# Side-chain requirements of a minibinder against an RNA polymerase sigma factor

The target was an RNA polymerase sigma factor from a Chloroflexota bacterium, possibly a single domain of it: MNEIDLLSRARQGDRHAFEEVLRPVIQPAFRLALAMLGERGAAEDAVQEMALKGWRHRHRIRPELGTARPWFLAIVANECRMARRERWWSVLRFPEPAERAAQGRHDVATGIDLRRQIERLPYNDRLLIHLYFVLDLPASETAQVLGIRVGAVKSRLHRVTRRLRSELLAAEVTT

The starting design was an 80-residue minibinder: MTKEELEKLLEKLKKNIDSDPETQDKVAKAIFKAFYEFWQSGSDKDLQNILGILFFLFYHKGPSEEIEKAIKELEEYLKQ

Folding the sequences together gives this model.
Amino acid sequence: MNEIDLLSRARQGDRHAFEEVLRPVIQPAFRLALAMLGERGAAEDAVQEMALKGWRHRHRIRPELGTARPWFLAIVANECRMARRERWWSVLRFPEPAERAAQGRHDVATGIDLRRQIERLPYNDRLLIHLYFVLDLPASETAQVLGIRVGAVKSRLHRVTRRLRSELLAAEVTT
Amino acid sequence: MTKEELEKLLEKLKKNIDSDPETQDKVAKAIFKAFYEFWQSGSDKDLQNILGILFFLFYHKGPSEEIEKAIKELEEYLKQ
């Protein structure tokens, strides 16, 4: 069975075909959700909601594209977007002032952690980095997940990575 | 990611210092993937920094001399 036939059957309500279309997306979707939400339980919930919404809206599957991966990833990315506002609540529930006060906080001139800088990016920029570099999606699929033009993906990638590079190099120079 | 996988990455870096842009893009993705896996495990900051520098050099087409220096840093790190 080729991918177009499988996608067409899934679109039409064949549950077995839908499960076959969904299966290879589960792990990438979980990796993305974990990266965006930072908590395993929340990531599992987002992936479960992706599966449920994917089934409910299966008529939107486009078999001619040969994959539903970017379509599913767009669903889970939206679930993560809606869930991210709970970060403020998490801080109140698990206060860690001693950990922040105990480390010698370094000025912007020292010890800038690329990891921390990626985590501080706006949501869509963080999503872009993970889709393209971590999940290794081609620019065309990344654009589809984000709902933007392919050319905009590459220009945004360059802008974001240049900013991250500048912050890393600035820390090296001033120390 | 295992030490063996990092050594395979190192060989890929050495082969592709002056490769075409499409190949360098694939190499940059491989570097970022390695960086991200060590970030998730909470491992050594020195390794994360070396991989981050290599990522920026490959993705932004940095000078071959700087790429070679960063490759040597990774190579020396892996010997320890």

The site was largely helical, with a hydrophobic patch formed by target Leu114, Ile118, Ile129, Phe133 and Val134. Binder helix 2 lay across this patch, while helix 3 extended to the target stretch from His158 to Leu168. All structures and outcomes described here reflect computational prediction, not laboratory measurement.

In each round, edits were made to the best design so far, termed the parent.

## 1. K45Q and Y59W

Relative to the starting design, K45Q with Y59W was predicted to bind better. In helix 3, Tyr59 had packed against target Phe133, His158 and Thr161. The larger indole kept these partners, reached target Tyr132 and Leu157, and hydrogen-bonded to Thr161. Gln45, replacing a lysine with no steady contact, bonded to the backbone of target Ile112. Either gain could have contributed, and both edits were carried forward.

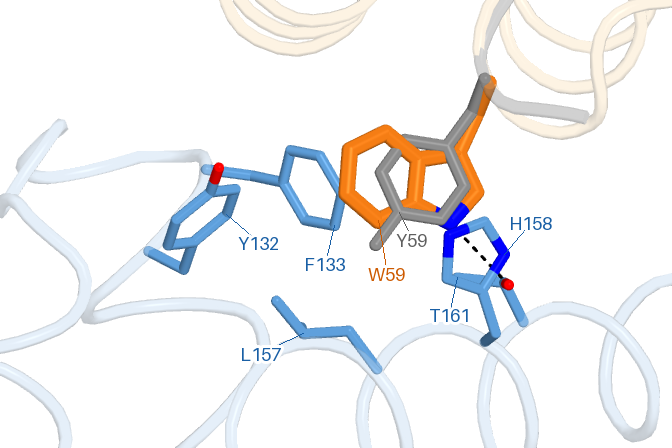
Y59W beside target Tyr132, Phe133, Leu157, His158 and Thr161, with the old side chain gray, the new one orange and target residues blue. These views use one predicted model apiece and draw its polar contacts as dashes; the text follows the consensus of the predictions, so the two can differ.

## 2. K33E and Y36A

The K33E and Y36A variant performed far worse than the parent in the prediction. In helix 2, Ala36 retained target Val134 but lost the tyrosine's contact with target His130. Glu33 gave up the lysine's marginal contacts, and binder Lys29 lost its hydrogen bond to the backbone of target Leu137. Removing the ring was a plausible cause, although the charge reversal could not be excluded.

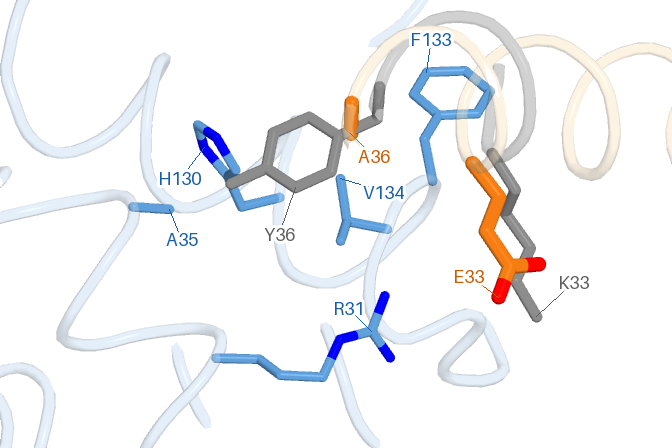
Y36A and K33E near target His130, Phe133 and Val134.

## 3. G52I and W59H

Between the parent and the G52I and W59H variant, the better predicted binder was the parent. Ile52 in helix 3 rested on target Leu114, which glycine had only grazed. His59 still hydrogen-bonded to target Thr161 but no longer reached Tyr132, Leu157 or His158. The binder also shifted, separating its Phe32 from target Ile118, perhaps because of the smaller ring or the added bulk at position 52.

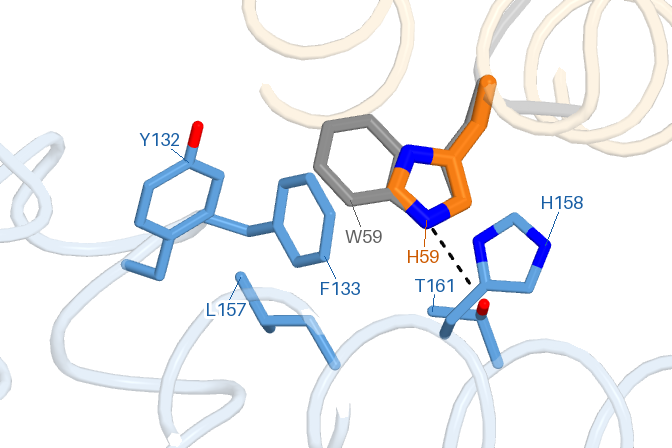
W59H among target Tyr132, Phe133, Leu157, His158 and Thr161.

## 4. I53M and F55L

Compared with the parent, I53M with F55L was computed to be far worse. Phe55 in helix 3 had lain against target Phe133 and Thr161, whereas leucine merely brushed target Leu114. Position 53 remained peripheral. The binder moved, and its Phe32 lost target Val134, although its Glu37 gained a salt bridge to target Arg31. An aromatic ring at position 55 may therefore have helped to seat the helix.

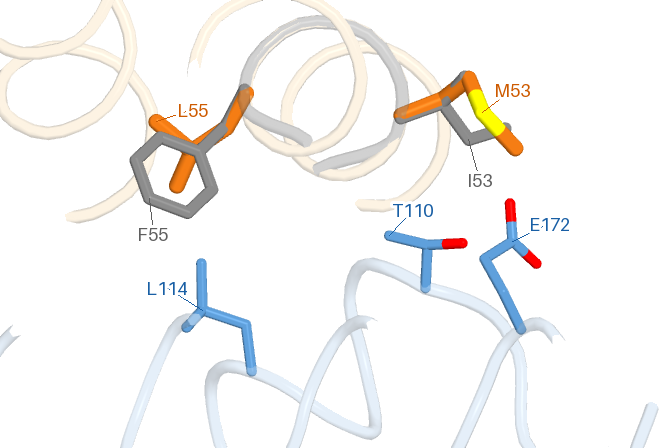
F55L and I53M near target Thr110, Leu114 and Glu172, with the parent superimposed on the new pose.

## 5. F32Y and W59Y

Against the target, the F32Y and W59Y variant was predicted to fare worse than the parent. Tyr32 in helix 2 kept target Ile118, Ile129, Phe133 and Val134, but brought a hydroxyl into nonpolar surroundings. Tyr59 touched only target Phe133 and Thr161, without the hydrogen bond. Both the cost of burying a polar group and the reduced packing were possible explanations.

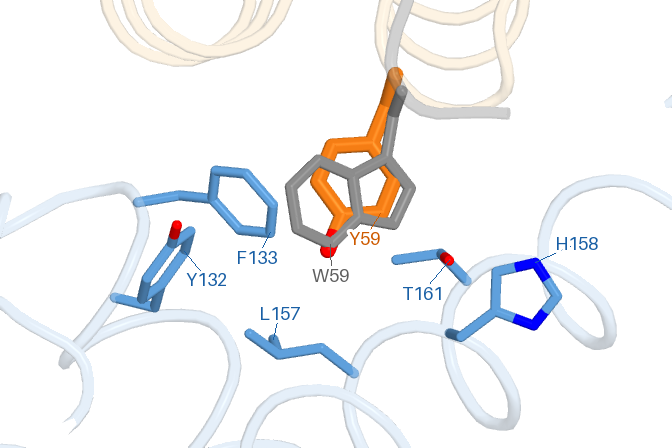
W59Y with target Tyr132, Phe133, Leu157, His158 and Thr161.

## 6. F32E and Y36E

Of the parent and the F32E and Y36E variant, the prediction favored the parent by far. Binder Phe32 had occupied the hydrophobic patch, with Tyr36 alongside on target His130 and Val134. The variant could not be placed reliably, so its contacts were unknown. Carboxylates are costly to strip of water and probably suited this surface poorly.

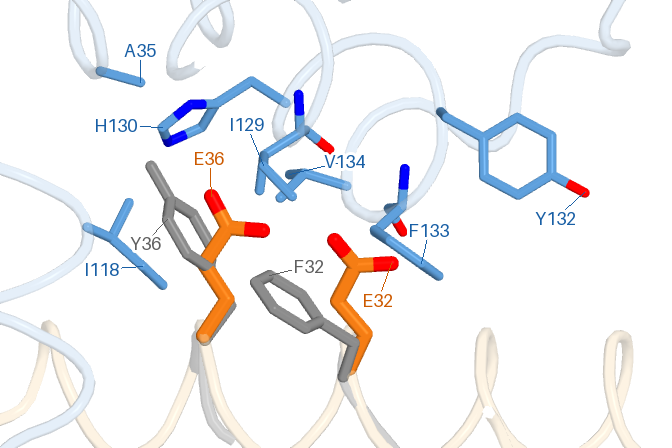
F32E and Y36E, superimposed on the parent's pose, near target Ile118, Ile129, His130, Phe133 and Val134.

## 7. G52A and W59H

With the parent as reference, G52A with W59H was modelled as worse. Alanine was large enough to meet target Leu114. His59 retained target Phe133, His158 and the hydrogen bond to Thr161, but again lost Tyr132 and Leu157. Together with round 3, this suggested that the hydrogen bond could not substitute for the breadth of the indole, although W59H was not tested alone.

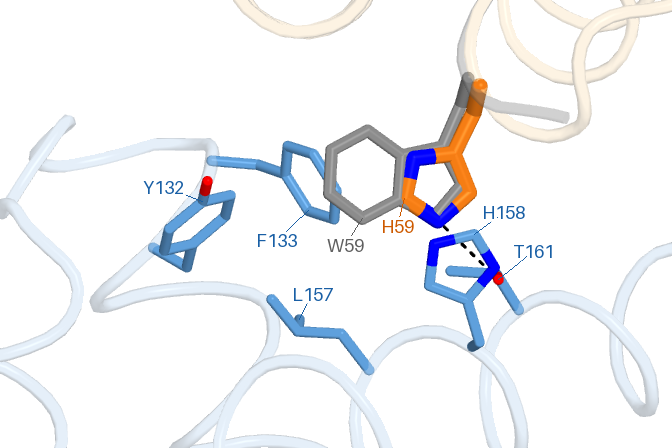
W59H beside target Tyr132, Phe133, Leu157, His158 and Thr161.

## 8. D25Y and W59Q

The D25Y and W59Q variant fell far below the parent in predicted binding. In the parent, Asp25 in helix 2 formed a salt bridge with target Lys154, whereas tyrosine found no stable partner. Gln59 only skimmed target Phe133 and Thr161. A charge pair and a broad aromatic contact thus disappeared together, and their costs could not be separated.

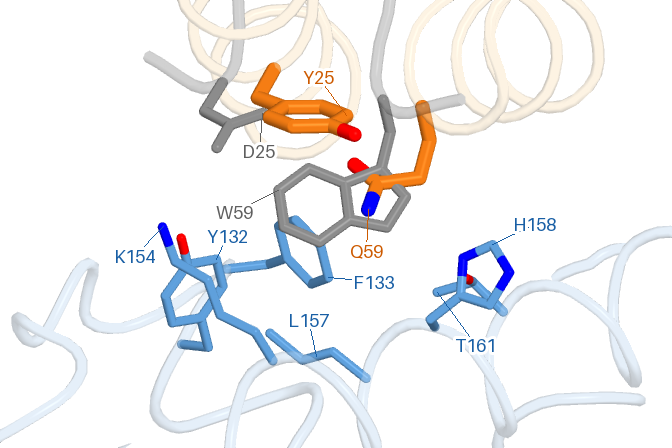
W59Q and D25Y near target Tyr132, Phe133, Lys154 and Thr161.

## 9. W39Q and W59Q

Between the W39Q and W59Q variant and the parent, the parent was expected to bind better. Trp39 in helix 2 had covered target Arg115, Ile118 and Glu119, hydrogen-bonding to the last. In a shifted pose, Gln39 met target Leu114 instead, and Gln59 again made little contact. Flexible amides apparently replaced the large rings poorly.

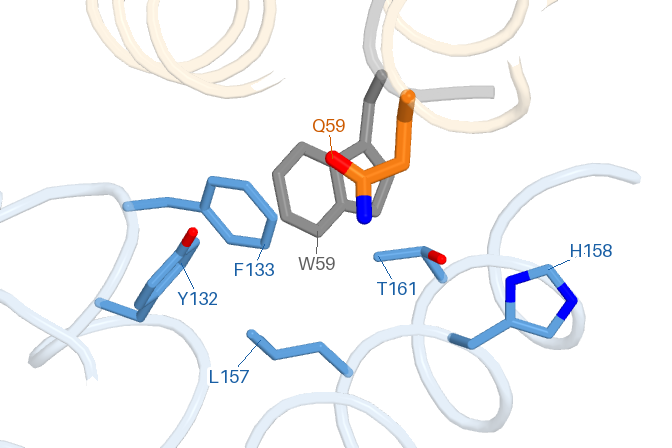
W59Q among target Tyr132, Phe133, Leu157, His158 and Thr161.

## 10. K29H and N49L

Relative to the parent, K29H with N49L was predicted to be far worse. Lys29 in helix 2 had packed along target Tyr132 and Phe133, paired with Asp136 and hydrogen-bonded to the Leu137 backbone. Asn49 in helix 3 had rested on target Ile112. No dependable pose emerged for the variant. Histidine, shorter and mostly neutral, probably could not reproduce the lysine's interactions, though N49L may also have contributed.

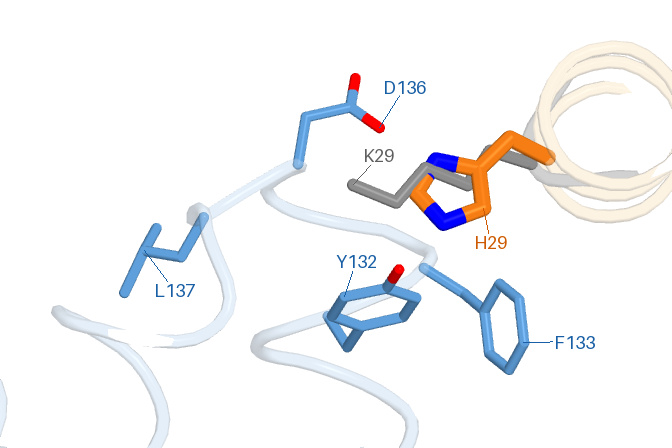
K29H beside target Tyr132, Phe133, Asp136 and Leu137.

## 11. K33Q and F55W

The K33Q and F55W variant outperformed the parent in the prediction. Trp55 kept target Phe133 and Thr161 and added Leu114 and Leu164, while binder Phe56 withdrew from target Leu114 and Thr161. Gln33 replaced a glancing contact with a hydrogen bond to the backbone of target Phe133. Wider packing at position 55 fitted the inference from round 4, but either edit could have helped. Both were carried forward.

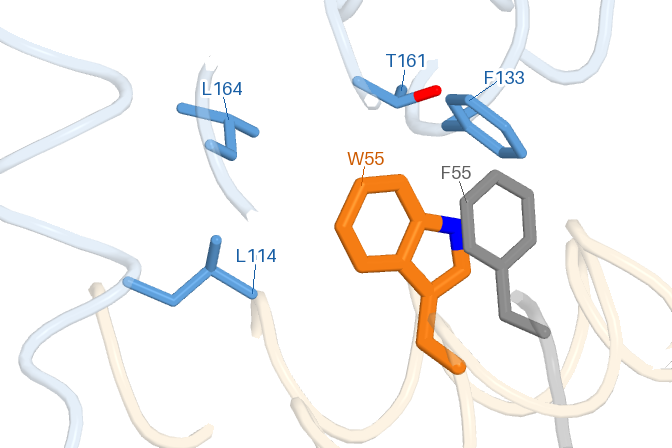
F55W with target Leu114, Phe133, Thr161 and Leu164.

## 12. F35W and Y36F

Of the new parent and the F35W and Y36F variant, the parent was by far the better predicted binder. In helix 2, Trp35 added target Ile118 to existing contacts with Leu114 and Arg115, but binder Trp39 lost its packing against Ile118 and Glu119. Phe36 exchanged target His130 for target Ala35. The tryptophans, a helical turn apart, may have competed for space.

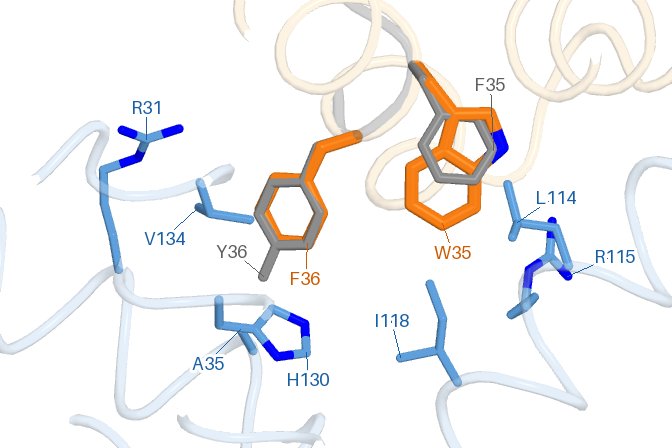
Y36F and F35W near target Ala35, Leu114, Arg115, Ile118, His130 and Val134.

## 13. Y36F and E73H

Compared with the parent, Y36F with E73H was computed to be worse. Phe36, lacking only the hydroxyl, retained target His130 and Val134 and added target Ala35. Position 73 in helix 4 had no steady target contact before or after. The contacts did not explain the decline.

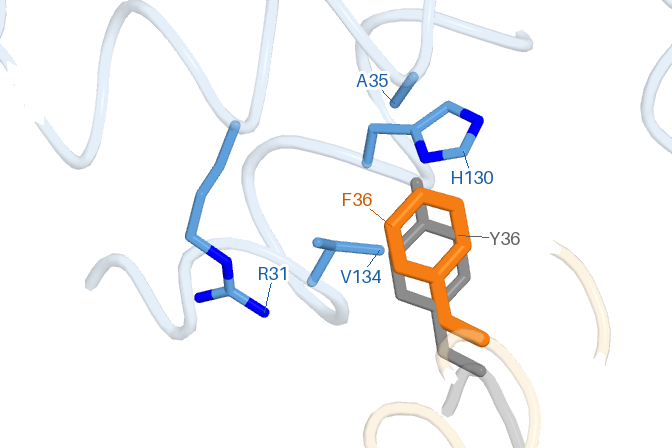
Y36F beside target Arg31, Ala35, His130 and Val134.

## 14. I53L and F56L

Against the target, the I53L and F56L variant was predicted to perform better than the parent. In helix 3, Phe56 had contacted target Leu164 and Arg165, whereas leucine contacted Leu114 and Arg165. Position 53 lost a faint contact with target Ile112. Binder Trp55 now reached target Ile129, and binder His60 hydrogen-bonded to the backbone of target Arg162. A smaller neighbor may have let Trp55 settle, although neither edit was isolated. Both were carried forward.

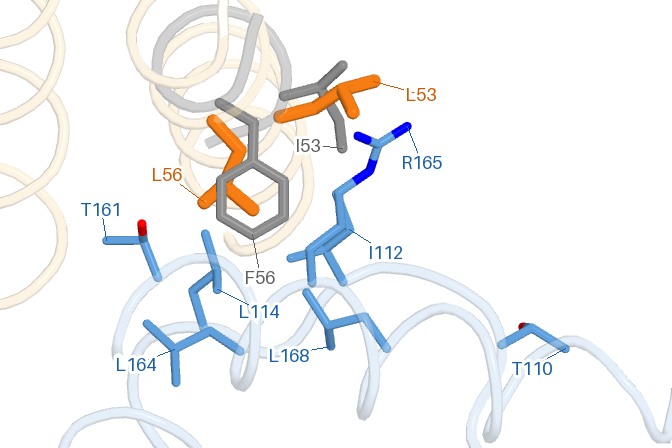
F56L and I53L near target Ile112, Leu114, Leu164 and Arg165.

## 15. Y36F and Q40M

Between the parent and the Y36F and Q40M variant, the prediction favored neither. Met40 in helix 2 packed against target Leu34, which glutamine had scarcely reached, and Phe36 again added target Ala35. This extra nonpolar contact either mattered little or offset a cost of losing the hydroxyl. The parent was retained.

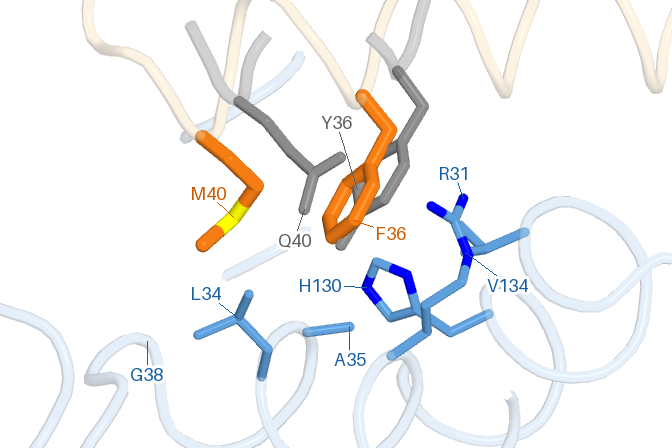
Y36F and Q40M with target Leu34, Ala35, His130 and Val134.

## The resulting design and its interface

The best design carried K33Q, K45Q, I53L, F55W, F56L and Y59W. It had a confidently modelled interface and was predicted to bind far better than the starting design.

Its sequence was: MTKEELEKLLEKLKKNIDSDPETQDKVAKAIFQAFYEFWQSGSDQDLQNILGLLWLLFWHKGPSEEIEKAIKELEEYLKQ

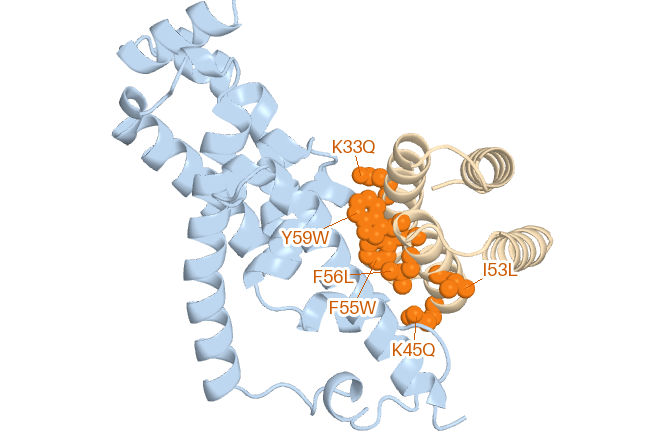
The whole final complex, with the target pale blue, the binder pale orange and side chains that differ from the start as orange spheres.

Because edits came in pairs, preferences at single positions remained inferences. On binder helix 2, the predictions favored aromatic residues over the hydrophobic patch: Phe32, Phe35, Tyr36 and Trp39. Polar partners accompanied them, with Asp25 facing target Lys154, Lys29 facing target Asp136, and Gln33 bonding to the target backbone. On helix 3, they favored tryptophans at positions 55 and 59, bridging target Phe133 and Thr161, beside a smaller Leu56 and the hydrogen-bonding His60, which was never varied.

The predictions disfavored designs with acidic residues at binder positions 32 and 36, without a ring at 36, 39 or 55, with a smaller residue in place of Trp59, or without the charged partners at 25 and 29. Added bulk was favored where it extended the packing, as at 55 and 59, but not at 35, where it appeared to crowd Trp39.